The target was a DUF4241 domain-containing protein from Gammaproteobacteria. Its binding site consisted mostly of strands and loops, where aromatic side chains lay among acidic ones. The starting binder was a helical miniprotein of 81 residues.

Target sequence: MNHRRIFSEERKAHDLAQAQILVGKKLAGLSNVQYYFESEKVTDDIGDIEWQCTDGSTVTMFLLTNGESVGADTLPADIPQAFEFEEGERCSWQTEDLLSSLAANYLVGKNIVGVQAFVDCYISCNYQVLSGFKVLFESGDFIFYYNCGDDGIALLNQLPSPNEGIKSELLESLQ

Starting binder: SEFDELIRNLKKRLKKYLGRGYIPEEQLIELMDLAKKYKGKSDKAEEFIEEVVKLAKFIFGDTPHADNLIKIIDDYKEKLN

Every structure and outcome here came from a computed view of the interface, not from a laboratory measurement. Each mutant carried changes in the binder and was compared with the reference, the best design up to that point.

The first mutant combined p.Ile59Glu and p.His65Phe. Ile59, in helix 3, had packed against target Phe83, while His65, in helix 4, only grazed target Met1. Predicted affinity held level. Neither new side chain made a lasting contact, although binder Gln27 reached target Asp150, so the original contacts seemed dispensable.

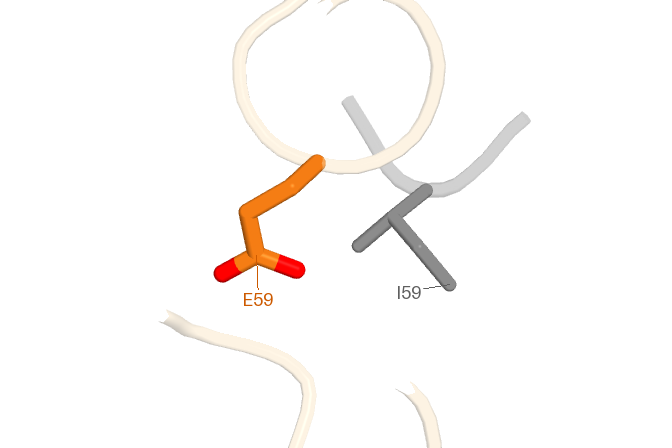
The p.Ile59Glu site, with the old binder overlaid on the new pose and no target residue close enough to draw; close-ups show old side chains in gray, new ones in orange and target residues in blue. Each close-up shows one of several predicted models, with close polar atoms joined by dashes; the text follows the consensus of the predictions, so the two can differ.

Next came p.Lys12Phe with p.Thr63Phe. Lys12, in helix 1, had lain against target Phe37 and Val42 and made a backbone hydrogen bond to target Tyr35; the loop residue Thr63 touched target Met1. The modelled interface deteriorated sharply. No reliable binding arrangement emerged, and either bulky ring could have been responsible.

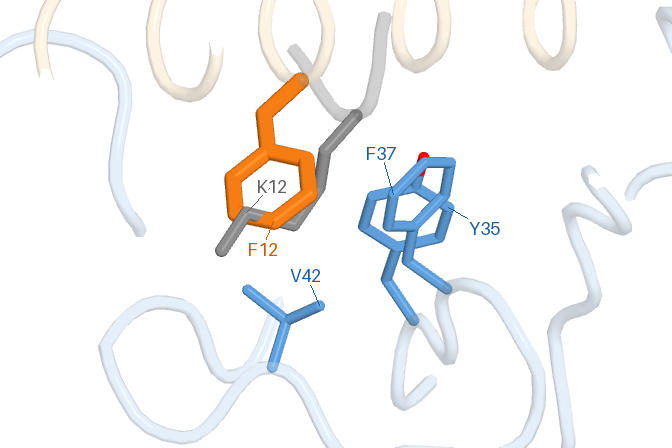
The p.Lys12Phe change beside target Tyr35, Phe37 and Val42.

Two helix 1 arginines were replaced in p.Arg8Asn and p.Arg20Asn. Arg8 had contacted target Phe37 and formed salt bridges with target Glu38 and Glu40. Arg20 had paired with target Asp45 and Asp150, close to the like charge of target Arg5. This mutant was expected to be a much weaker binder and could not be placed with confidence. Short, neutral side chains probably could not cover these acidic patches, though the two losses were not separated.

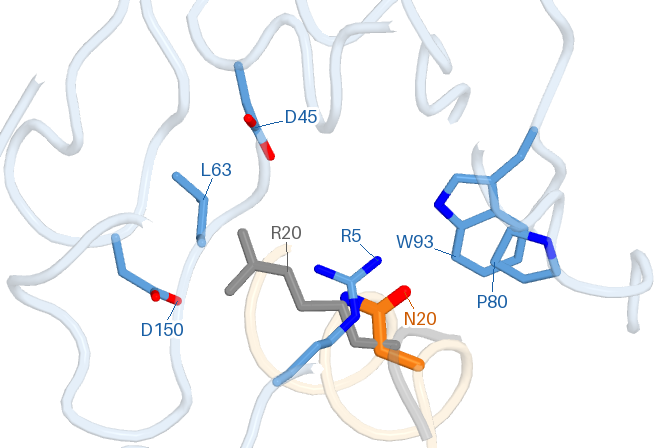
The p.Arg20Asn change near target Arg5, Asp45 and Asp150.

The single change p.Leu55Tyr altered a helix 3 residue resting on target Phe85. The mutant tied with the reference in silico. Tyrosine kept the same partner, and its ring apparently added little.

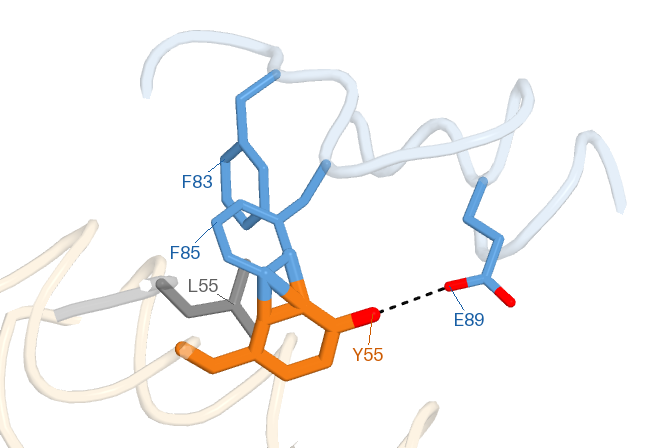
The p.Leu55Tyr change with target Phe83, Phe85 and Glu89.

In p.Lys15Phe, the helix 1 lysine had stretched across target Phe37, Phe83 and Cys91 to a salt bridge with target Glu89. Predicted affinity rose, and this mutant became the reference. Phe15 packed against target Phe37, Phe85 and Cys91. A ring probably suited these nonpolar surroundings well enough to outweigh the lost charge pair.

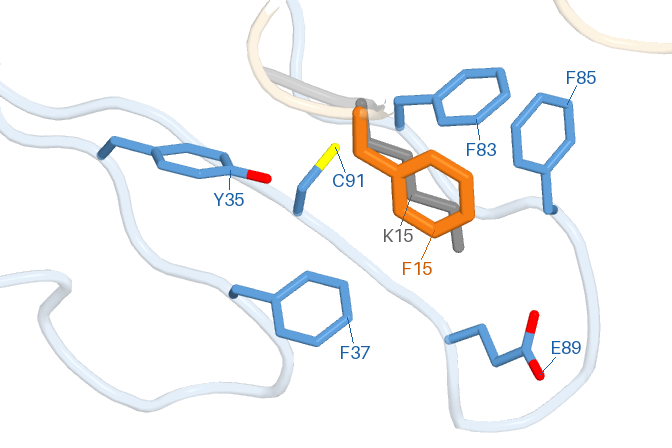
The p.Lys15Phe change among target Phe37, Phe83, Phe85 and Cys91.

The pair p.Arg20Phe and p.Glu51Tyr removed the arginine's bridges to target Asp45 and Asp150, along with a helix 3 charge near target Glu86. The result was comparable by the score, and neither change was kept. Phe20 lay on target Arg5 and Pro80, while Tyr51 packed on target Phe85 and hydrogen-bonded to target Glu89. New packing may have offset the missing salt bridges.

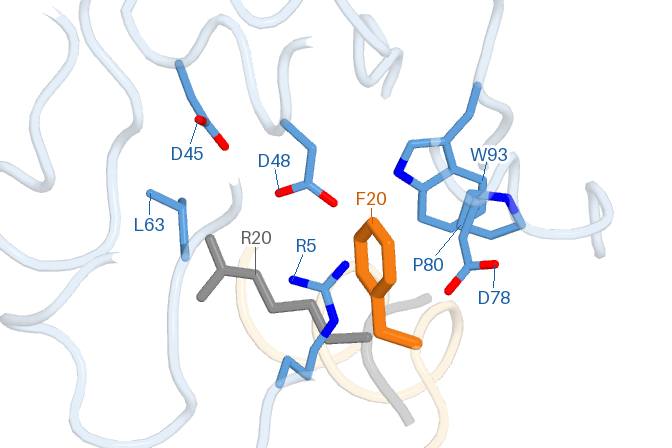
The p.Arg20Phe change near target Arg5, Asp45 and Pro80.

Another mutant joined p.Lys12Trp to p.Lys16Phe. Lys12 had covered target Phe37 and Val42; Lys16, one turn along, had touched target Tyr35 and bridged to target Asp45 and Asp151. It underperformed in silico. Both rings packed on target Tyr35 and the backbone hydrogen bonds survived, but position 16 lost its salt bridges and binder Lys11 left target Phe37. Two large neighbors may have crowded this surface.

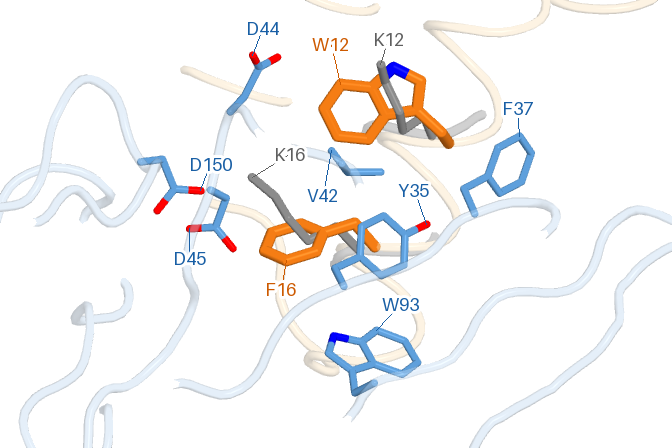
The p.Lys12Trp and p.Lys16Phe changes around target Tyr35, Phe37, Val42 and Asp45.

With p.Arg8Asp and p.Lys16Arg, the residues at issue were those pairing with target Glu38 and Glu40, and with target Asp45 and Asp151, respectively. Predicted affinity fell. Arg16 preserved the lysine's contacts, whereas Asp8 lost its bridges and faced the like charge of target Glu38. The charge reversal was therefore the likelier cause.

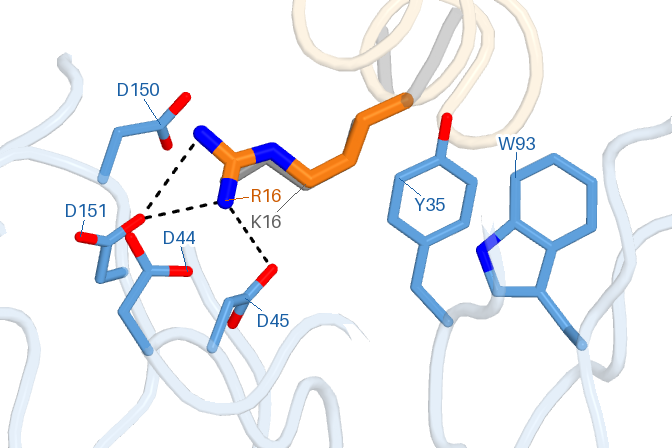
The p.Lys16Arg change beside target Tyr35, Asp45 and Asp151.

On its own, p.Lys16Met took away the charge facing target Asp45 and Asp151. The modelled interface was about as good as before, and the reference stood. Methionine retained the packing and backbone hydrogen bond with target Tyr35, and binder Arg13 took over the bridge to target Asp151, perhaps compensating.

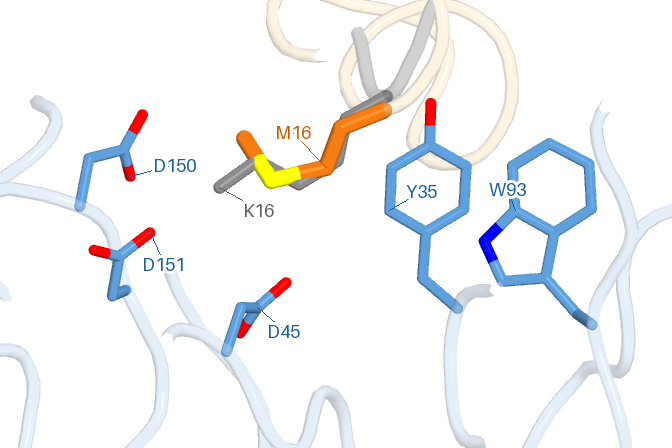
The p.Lys16Met change near target Tyr35, Asp45 and Asp151.

The changes p.Lys11Arg and p.Arg20Asp were then made together. Lys11, in helix 1, had touched target Phe37 and paired with target Glu89, and Arg20 still bridged target Asp45 and Asp150. The mutant was far inferior by the score. It gave no dependable complex, plausibly because Asp20 put a negative charge beside two target aspartates, although Arg11 was not tested alone.

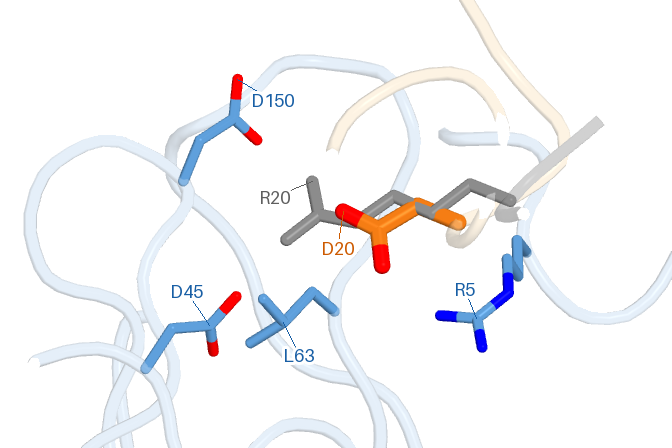
The p.Arg20Asp change overlaid on the earlier pose, with target Arg5, Asp45, Leu63 and Asp150.

The leucine on target Phe85 was revisited with p.Leu55Lys. Predicted affinity scarcely moved. Lysine also packed on that ring, presumably through its hydrocarbon stem, suggesting a permissive position.

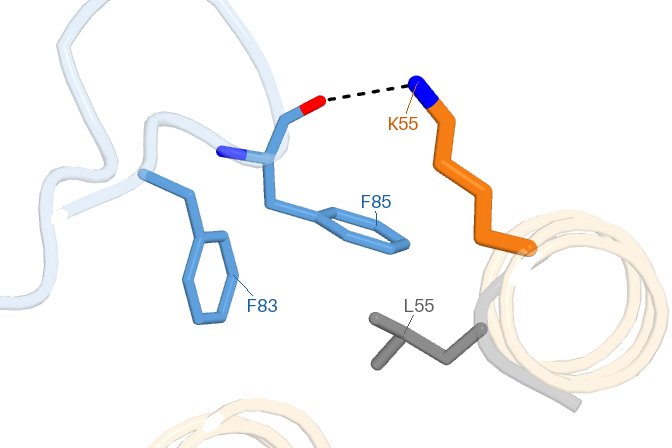
The p.Leu55Lys change with target Phe83 and Phe85.

Then p.Lys11Ser shortened the side chain that had contacted target Phe37 and Glu89. It performed much like the reference in silico. Serine still touched target Phe37, and the lost salt bridge appeared to have contributed little.

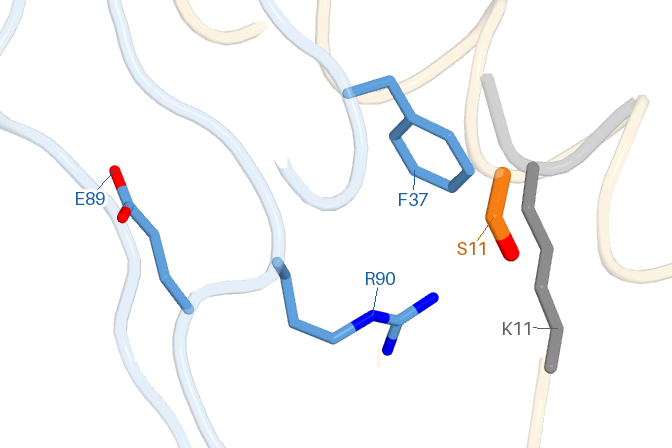
The p.Lys11Ser change beside target Phe37, Glu89 and Arg90.

In the following mutant, p.Lys16Met returned alongside p.Tyr22Phe. Lys16 had engaged target Tyr35, Asp45 and Asp151, while Tyr22, in the loop after helix 1, rested on target Thr65. The modelled interface improved greatly, and both changes entered the reference. The binder shifted, with Phe22 now against target Leu63, Leu64 and Thr65 and Met16 still on target Tyr35. Binder Arg13 gained target Asp151, while binder Phe15 and Leu55 left target Phe85, and binder Arg20 lost its bridge to target Asp150. Since p.Lys16Met alone had been neutral, removing the tyrosine hydroxyl probably mattered, letting the ring settle against the leucines, though the two changes may have cooperated.

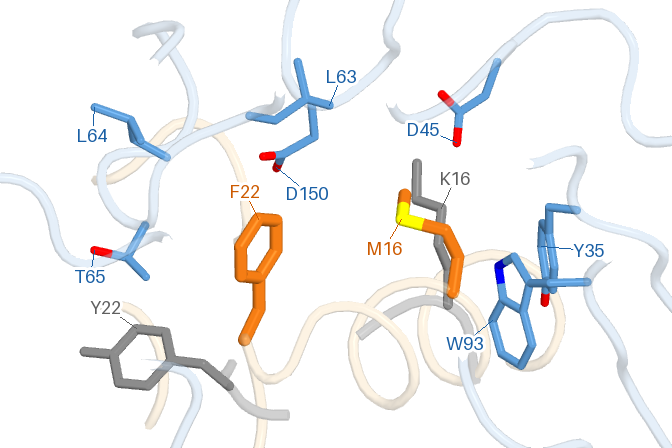
The p.Lys16Met and p.Tyr22Phe changes with target Tyr35, Leu63, Leu64 and Thr65.

Neither p.Leu34Ile, in helix 2, nor p.Ala66Leu, in helix 4, replaced a residue in steady contact with the target. Together they lowered predicted affinity steeply. The new side chains also made no lasting contact, but the binder moved: its Phe22, Leu28 and Met32 lost target Leu64, Phe83 and Phe85, respectively. Altered packing within the binder may have been the cause.

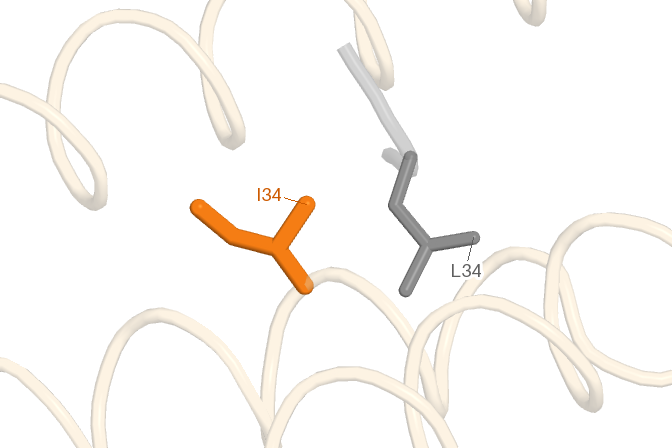
The p.Leu34Ile site, with the old binder overlaid on the new pose and no target residue in drawing range.

The combination of p.Glu26Asp, in helix 2, and p.Ala66Leu likewise involved residues with no persistent target partner. It was expected to be a weaker binder. Neither replacement engaged the target, yet the same nonpolar contacts disappeared, casting suspicion on the shared leucine.

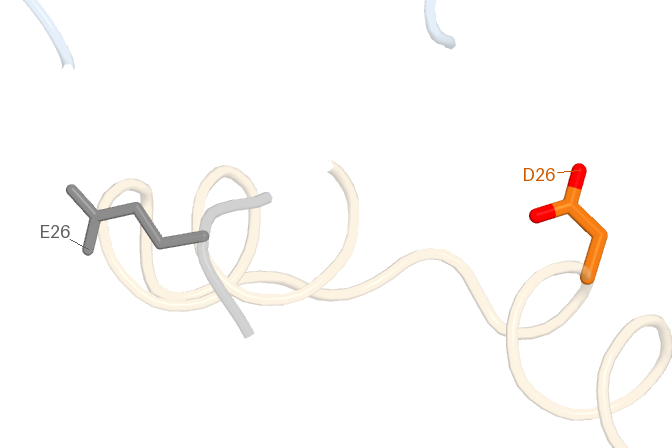
The p.Glu26Asp site, with the old binder overlaid on the new pose and no target residue nearby.

Applied singly, p.Ala66Leu enlarged that noncontacting alanine with nothing else altered. The mutant was inferior by the score. Leu66 stayed clear of the target, but binder Phe22, Leu28 and Met32 again lost the same partners. The extra bulk probably disturbed how the helices sat together. This could account for the decline with p.Glu26Asp, while p.Leu34Ile seemed to have added further harm.

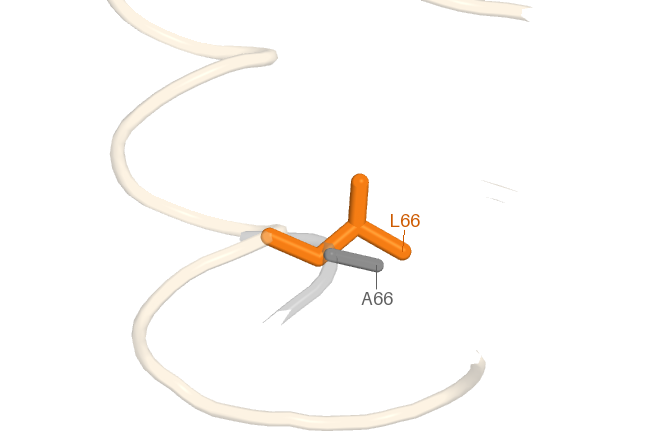
The p.Ala66Leu site, with the old binder overlaid on the new pose and no target residue close enough to show.

The best design overall carried p.Lys15Phe, p.Lys16Met and p.Tyr22Phe. It far outperformed the starting binder in silico, and its interface was predicted with confidence.

Final binder: SEFDELIRNLKKRLFMYLGRGFIPEEQLIELMDLAKKYKGKSDKAEEFIEEVVKLAKFIFGDTPHADNLIKIIDDYKEKLN

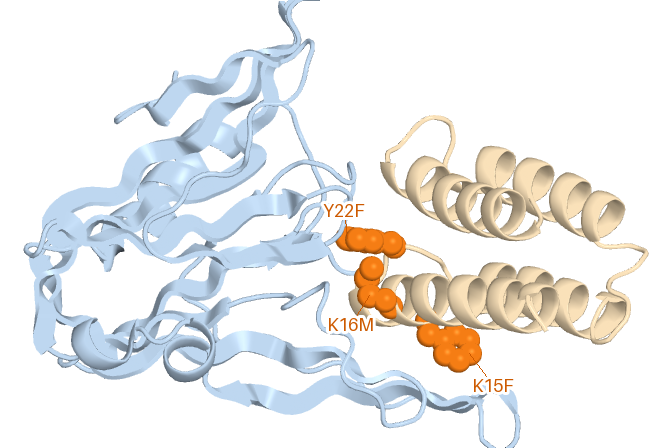
The final complex, with the target in pale blue, the binder in pale orange and the changed side chains as orange spheres.

The predictions favored a nonpolar center: binder Phe15 against target Phe37, Phe83 and Cys91, binder Phe22 on target Leu63 to Thr65, and binder Met16 on target Tyr35. Binder Leu18, Leu28, Ile29 and Met32 completed the cover of target Phe83 and Phe85. Around this, the favored design kept positive side chains, with its Arg8 at target Glu38 and Glu40, its Arg13 at target Asp151 and its Arg20 at target Asp45, while its Tyr17, His65 and Asn68 hydrogen-bonded to target Asp150. Binder positions 11 and 55 tolerated substitution before the binder shifted. The predictions disfavored leucine in place of binder Ala66 and, on evidence from paired changes only, aspartate or asparagine at binder positions 8 and 20 and large rings at position 12.